Researcher: The target is diadenosine hexaphosphate hydrolase: MATPDFIRTLRASAGNQLLWLPGVTALVFDDEDRVLLGRRSDTGRWALIGGIPDPGEQPAACAVREVYEETAVRCVAERIVLVQALDPVRYDNGDVCQYMDTTFYCRAVGGEARVNDDESLDVGWFSLDALPDLNEFALFRIKQAMSDTVTWFDPTA

The starting nanobody, numbered sequentially along its chain, is: QVQLQESGGGLVQAGESLRLSCAASGGTDSLYSMGWFRQAPGKEREFVASITLSGGSTYAMDFVKGRFTISRDNSKNTLYLQMNSLKPEDTAVYYCAAEQANYDDVHRHGYLYWGQGTQVTVSS

Folding the sequences together gives this model.
Amino acid sequence: MATPDFIRTLRASAGNQLLWLPGVTALVFDDEDRVLLGRRSDTGRWALIGGIPDPGEQPAACAVREVYEETAVRCVAERIVLVQALDPVRYDNGDVCQYMDTTFYCRAVGGEARVNDDESLDVGWFSLDALPDLNEFALFRIKQAMSDTVTWFDPTA
Amino acid sequence: QVQLQESGGGLVQAGESLRLSCAASGGTDSLYSMGWFRQAPGKEREFVASITLSGGSTYAMDFVKGRFTISRDNSKNTLYLQMNSLKPEDTAVYYCAAEQANYDDVHRHGYLYWGQGTQVTVSS
């Protein structure tokens, strides 16, 4: 995922300080309840689609935009699966970020999945009983999306 | 804390082979994936190949496909990169990297844990 221009501007002033940023993740399903995944060029791993809203962008609009930009799939966001504050991360250049993630359930409505950016190695639809290797972050979100439609949040104080 | 230590770099002639190793220690039960990256002088670090630890799924970038093979010895927590048919443009510092199972791989870039790197130099 390329660093958005507004984050570069913030880093020019804030240096390596913690940036508290919004993030969105998209769980995109087709009519056969297959999930859309992308294979990242920076890790070689299959992952869910997502990104960072631009200033002024609604989270659902961001989810839809990121899905199209990465995969050429057109989708609609239908509900929020979960909202979660993620742990802070320190990058090897010293930058510190922390995200408030909003994960959307999205339904594909058009387009044929293909690599549509220069940061993806592959894109594909996967049946839920034949998923590629995924980490716990992705598996938890898929599980929540397939449960009842109640939005999940971490109840701990 | 996961610690990664690379070895096996060196100076070789074009067309020769090298095998890089990366020993992982400290908290390795939570690892999900390991990979190799490289950084040539004056260039950004670039992804070379990766393997998932549970499923053993591998990927290698096109610029090394057919020449480099990533593998892992689960019993020894050791990652390998077999580099065949080396070219001068393969000259770089090679880094081992690893990532945990609960890592946010949607919003983050790259891997969380890194080794110190091992120099590979391929002369013409």
């Amino acid at each position: 995922m390329a660093t958005p221009d507004f984050i570069r501007t913030l880093r020019a002033s804030a240096g390596n300080q913690l940036l508290w940023l919004p993030g969105v993740t998209a769980l995109v399903f087709d009519d056969e309840d297959r999930v859309l995944l992308g294979r990242r060029s920076d890790t070689g791993r299959w992952a869910l689609i997502g990104g960072i809203p631009d200033p002024g962008e609604q989270p659902a609009a961001c989810a839809v935009r990121e899905v199209y930009e990465e995969t050429a799939v057109r989708c609609v966001a239908e509900r929020i699966v979960l909202v979660q504050a993620l742990d802070p991360v320190r990058y090897d250049n010293g930058d510190v970020c922390q995200y408030m993630d909003t994960t959307f359930y999205c339904r594909a409505v058009g387009g044929e999945a293909r690599v549509n950016d220069d940061e993806s190695l592959d894109v594909g639809w996967f049946s839920l009983d034949a998923l590629p290797d995924l980490n716990e972050f992705a598996l938890f979100r898929i599980k929540q999306a397939m449960s009842d439609t109640v939005t999940w949040f971490d109840p701990t104080a | 804390q996961v610690q990664l230590q690379e070895s096996g770099g060196g100076l070789v002639q074009a067309g020769e082979s090298l095998r890089l190793s990366c020993a992982a220690s400290g908290g390795t039960d939570s690892l999900y994936s390991m990979g190799w990256f490289r950084q040539a002088p004056g260039k950004e670090r670039e992804f070379v190949a990766s393997i998932t630890l549970s499923g053993g799924s591998t990927y290698a970038m096109d610029f090394v496909k057919g020449r480099f093979t990533i593998s892992r010895d689960n019993s020894k927590n050791t990652l390998y990169l077999q580099m065949n048919s080396l070219k001068p443009e393969d000259t770089a510092v090679y880094y081992c990297a690893a990532e945990q199972a609960n890592y946010d791989d949607v919003h983050r870039h790259g891997y969380l844990y890194w080794g110190q790197g091992t120099q590979v130099t391929v002369s013409s």

Modeller: All structures and effects on binding here are computed, not measured.

Researcher: What does Tyr103Val in the binder's CDR3 do?

Modeller: Predicted affinity rises, and this design becomes the running best. Both residues hydrogen-bond to target Asn135 through their backbone, so the ring appears dispensable. The contacts don't explain why valine does better.

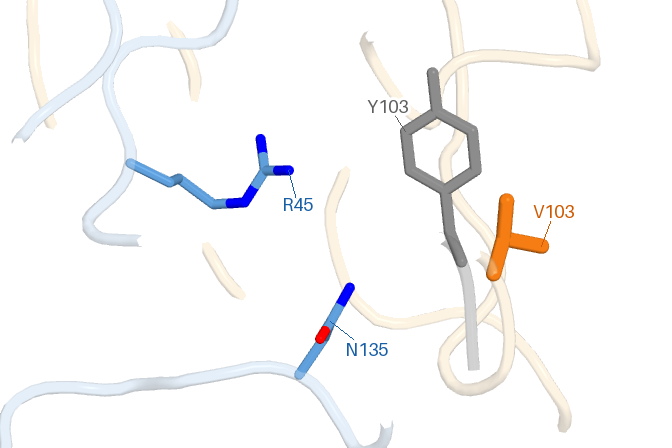
Tyr103Val beside target Arg45 and Asn135, with the old side chain gray, the new one orange and target residues blue. Only one of the repeated predictions is pictured each time, with dashes for its possible hydrogen bonds; the text follows the consensus of the predictions, so the two can differ.

Researcher: And Tyr32Thr in CDR1?

Modeller: Predicted affinity falls, so tyrosine stays. It lies against target Arg45, Leu134 and Asn135 and hydrogen-bonds to the backbone of Asp133 and Leu134. Threonine only grazes Arg45 and Asn135, and is probably too short to cover this patch.

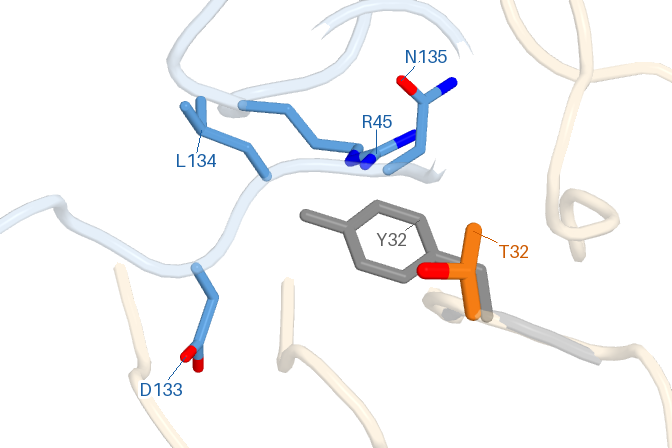
Tyr32Thr with target Arg45, Asp133, Leu134 and Asn135.

Researcher: What about Ser50Asp and Tyr59Phe together in CDR2?

Modeller: Predicted affinity falls sharply, and neither is kept. Serine lightly brushes target Thr43 and Gly44, while aspartate rests against Gly44. Phenylalanine preserves tyrosine's contacts with target Arg39 and Leu121, but binder Ser33 stops leaning on target Arg45. Burying an unpaired charge at position 50 may be costly, though the two changes can't be separated.

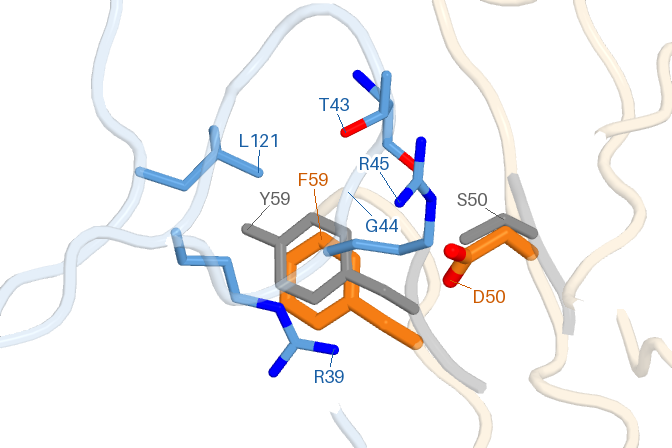
Ser50Asp and Tyr59Phe with target Arg39, Thr43, Gly44, Arg45 and Leu121.

Researcher: How does Tyr32Phe fare?

Modeller: It raises predicted affinity and joins Val103 in the running best. The hydrogen bonds to the target backbone go, but the ring sits against target Arg45, Asp133, Leu134 and Asn135. Binder Gln100 gains a backbone hydrogen bond to target Asn135, and binder Asp105 trades its hydrogen bond to that residue for close contact, adding a salt bridge to target Arg45. Given the threonine result, the ring seems to matter more than the hydroxyl.

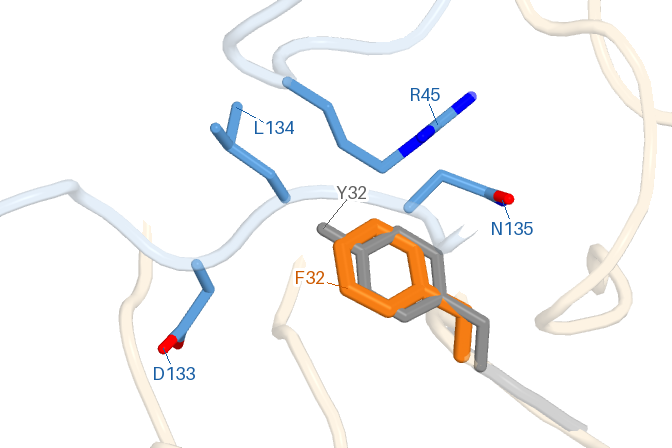
Tyr32Phe with target Arg45, Asp133, Leu134 and Asn135.

Researcher: What happens with Ser57Thr in CDR2?

Modeller: Predicted affinity falls, so serine remains. It has only faint contact with target Arg39 and Asp133, whereas threonine hydrogen-bonds to Asp133, and binder Ala101 gains contact with target Glu136. These apparent gains leave the fall unexplained.

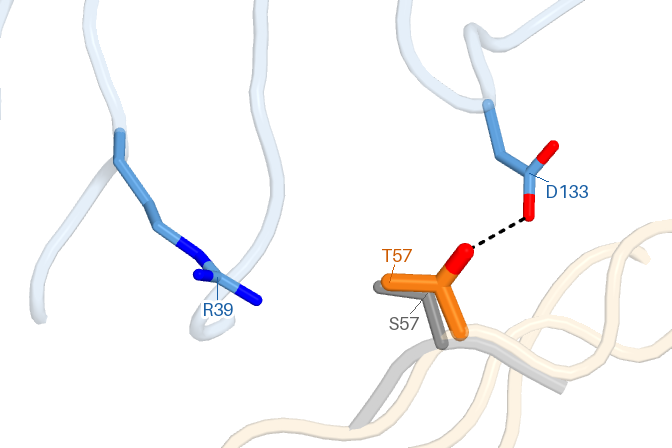
Ser57Thr with target Arg39 and Asp133.

Researcher: And Thr52Val in CDR2 with Asp105Gly in CDR3?

Modeller: There is a large fall in predicted affinity, and both are dropped. Valine still touches target Asp133 but lacks threonine's hydroxyl to hydrogen-bond with it. Glycine keeps the backbone bond to target Arg40 but loses the salt bridge to Arg45 and the contact with Asn135. Either polar loss could be responsible, and new bonds from binder Ser57 to target Asp133 apparently don't compensate.

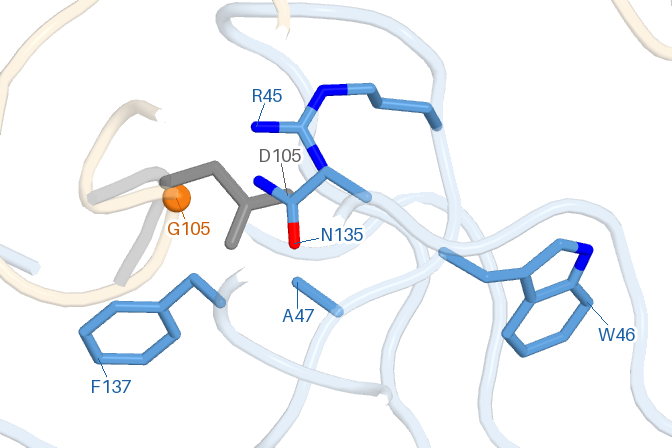
Asp105Gly with target Arg45, Trp46, Ala47, Asn135 and Phe137.

Researcher: What does Asp105Tyr do on its own?

Modeller: Predicted affinity falls steeply, leaving the running best as it is. The binder shifts on the target, and position 105 leaves target Arg40, Arg45 and Asn135. Tyrosine instead lies among target Gly23, Val24, Gly50, Gly51, Ile52 and Tyr99, hydrogen-bonding to Met1 and Asp101. The bulky, neutral ring probably can't take over aspartate's place beside the target's positive charge.

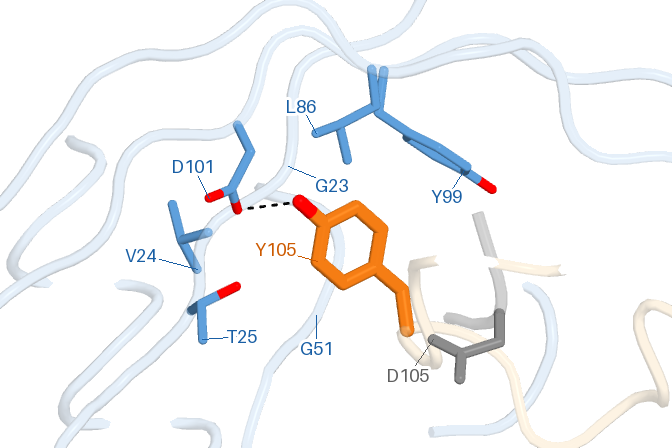
Asp105Tyr, with the old binder laid onto the new pose, near target Gly23, Val24, Gly51, Tyr99 and Asp101.

Researcher: How about Tyr59Pro?

Modeller: That lowers predicted affinity, and tyrosine is retained. Its ring rests on target Arg39 and Leu121, while proline offers just a backbone hydrogen bond to Arg39. Losing that broad surface is a likely cost, and proline may also strain the binder's backbone.

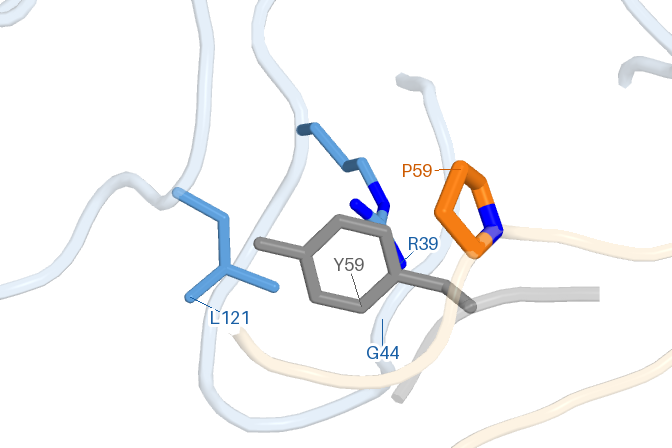
Tyr59Pro with target Arg39, Gly44 and Leu121.

Researcher: What comes of Gly56Tyr in CDR2 with His107Met in CDR3?

Modeller: Predicted affinity falls a long way, so neither carries forward. Position 56 only skims target Asp133 with either residue. Methionine keeps histidine's contacts with target Gly23, Val24, Tyr99 and Asp101, but loses its hydrogen bonds to Thr25 and Asp101. This pocket may need a polar partner, although replacing a flexible glycine could also hurt.

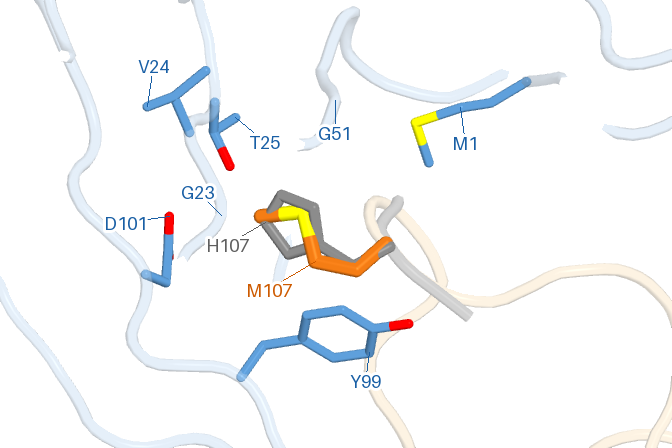
His107Met with target Gly23, Val24, Thr25, Tyr99 and Asp101.

Researcher: And Ser33Ala in CDR1 with Ser54Lys in CDR2?

Modeller: Predicted affinity rises, and both enter the running best. Alanine gives up serine's hydrogen bond to target Arg45 and now hardly reaches it. Ser54 grazes target Asp133, while lysine has no lasting target contact. Binder Ser57 gains a backbone hydrogen bond to Asp133, which may help, but the contacts don't clearly explain the rise, and neither change can be credited alone.

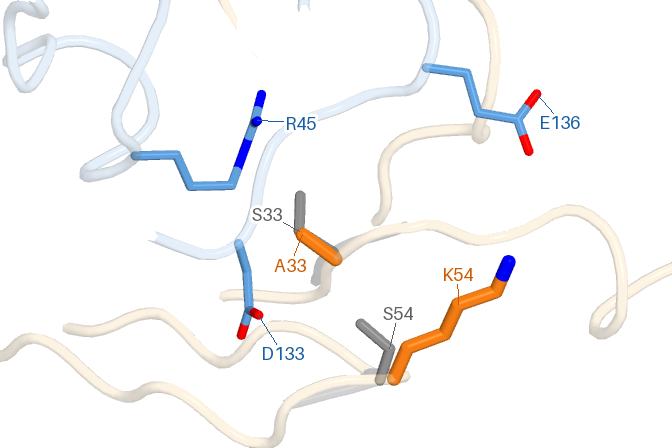
Ser33Ala and Ser54Lys with target Arg45, Asp133 and Glu136.

Researcher: What does Asp105Leu give?

Modeller: A large fall in predicted affinity, so aspartate stays. Leucine keeps the backbone bond to target Arg40 and touches Arg45 and Asn135, but it can't form the salt bridge. Binder Gln100 also loses its bond to target Asn135. Glycine, tyrosine and leucine all remove the negative charge, which suggests that charge is what this position supplies.

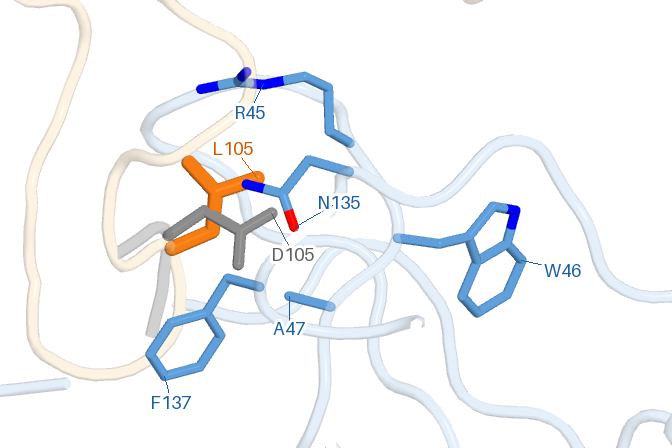
Asp105Leu with target Arg45, Trp46, Ala47, Asn135 and Phe137.

Researcher: What about Phe32Glu?

Modeller: Predicted affinity falls, and the running best keeps phenylalanine. Glutamate makes a salt bridge to target Arg45 and a hydrogen bond to the backbone of Asn135, but gives up the ring's contacts with Asp133 and Leu134. Binder Asp105 also loses its own bridge to that arginine. The two acids may compete for one partner while the patch loses its aromatic cover.

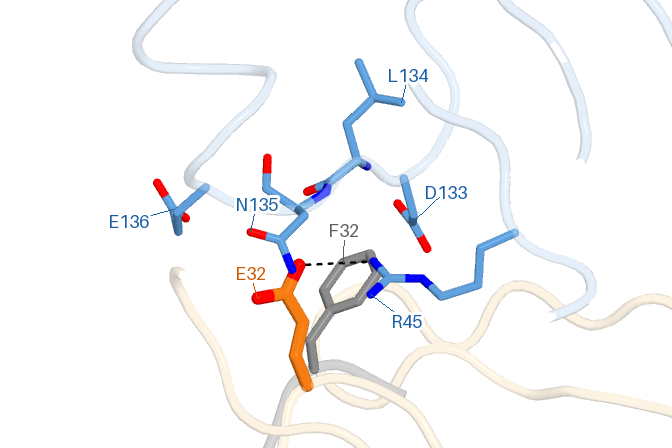
Phe32Glu with target Arg45, Asp133, Leu134, Asn135 and Glu136.

Researcher: And Gln100Leu in CDR3?

Modeller: Predicted affinity is about level, and glutamine stays. Its backbone bond to target Asn135 gives way to a glancing contact, and binder Ser57 loses its bond to target Asp133. Meanwhile binder Asp105 gains a hydrogen bond to target Asn135, and binder Ala101 meets target Glu136. The gains and losses may cancel.

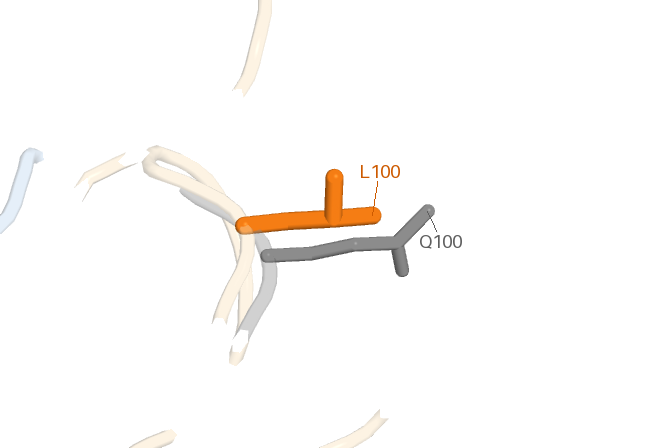
Gln100Leu, with no target residue close enough to be drawn.

Researcher: How does His107Ser do?

Modeller: It lowers predicted affinity and is set aside. Histidine nestles against target Gly23, Val24, Gly51 and Tyr99 and hydrogen-bonds to Asp101. Serine instead touches target Val89 and Tyr99, with a backbone bond to Tyr91. Nearby contacts rearrange too, and binder Asp105 loses its backbone bond to target Arg40. Like methionine, serine misses the bond to Asp101, so histidine probably suits the pocket through both size and polarity.

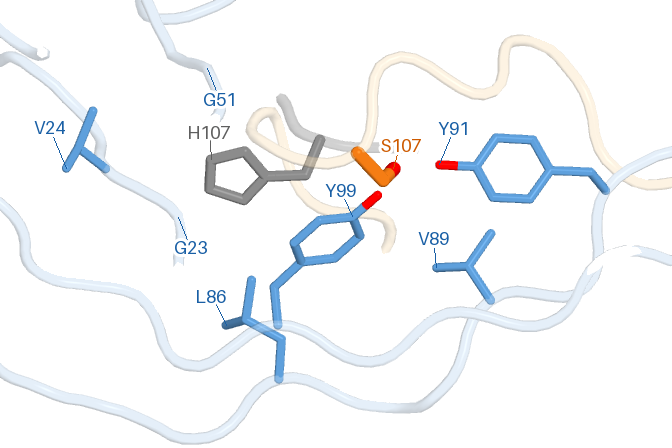
His107Ser with target Gly23, Val24, Gly51, Val89, Tyr91 and Tyr99.

Researcher: What happens with Tyr111Val in CDR3?

Modeller: Predicted affinity falls, so tyrosine remains. It lies against target Thr43 and hydrogen-bonds to its backbone. Valine scarcely reaches that residue, so lost length and hydrogen bonding are the likely causes.

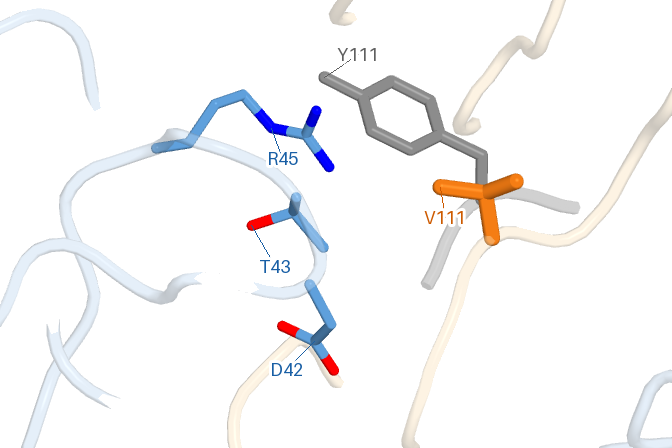
Tyr111Val with target Asp42, Thr43 and Arg45.

Researcher: Which design is best overall?

Modeller: The one carrying Tyr32Phe, Ser33Ala, Ser54Lys and Tyr103Val. Its predicted affinity is far above the starting design's, and its interface is modelled with confidence. Its sequence is: QVQLQESGGGLVQAGESLRLSCAASGGTDSLFAMGWFRQAPGKEREFVASITLKGGSTYAMDFVKGRFTISRDNSKNTLYLQMNSLKPEDTAVYYCAAEQANVDDVHRHGYLYWGQGTQVTVSS

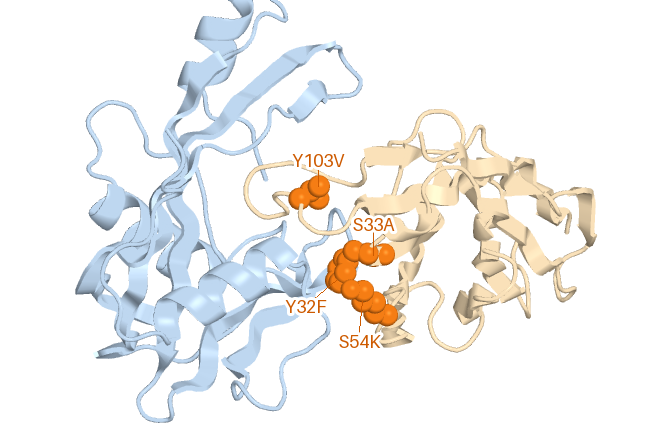
The whole final complex, with the target pale blue, the binder pale orange and side chains that differ from the start as orange spheres.

Researcher: So what does this target want from a binder?

Modeller: The predictions favor a CDR3 with aspartate at 105 to pair with target Arg45, histidine at 107 to bond with target Asp101, and tyrosine at 111 to reach target Thr43. The backbone of binder residues 105, 106 and 108 holds target Arg40. The framework contributes too, including a salt bridge from the binder's own Arg45 to target Asp92, though no change tests it.

They also favor phenylalanine at binder position 32, covering target Arg45 and Asp133 through Asn135, and tyrosine over proline at 59, against target Arg39 and Leu121. In the binder, valine is preferred to tyrosine at 103, and position 100 tolerates leucine. Support for binder Ala33, Ser50, Thr52, Lys54 and Gly56 comes only from paired changes.

They argue against removing the charge at 105, replacing the rings at 32, 59, 107 or 111 with non-aromatic side chains, and assuming that a new polar contact helps: binder Thr57 and Glu32 each make one, yet predicted affinity falls.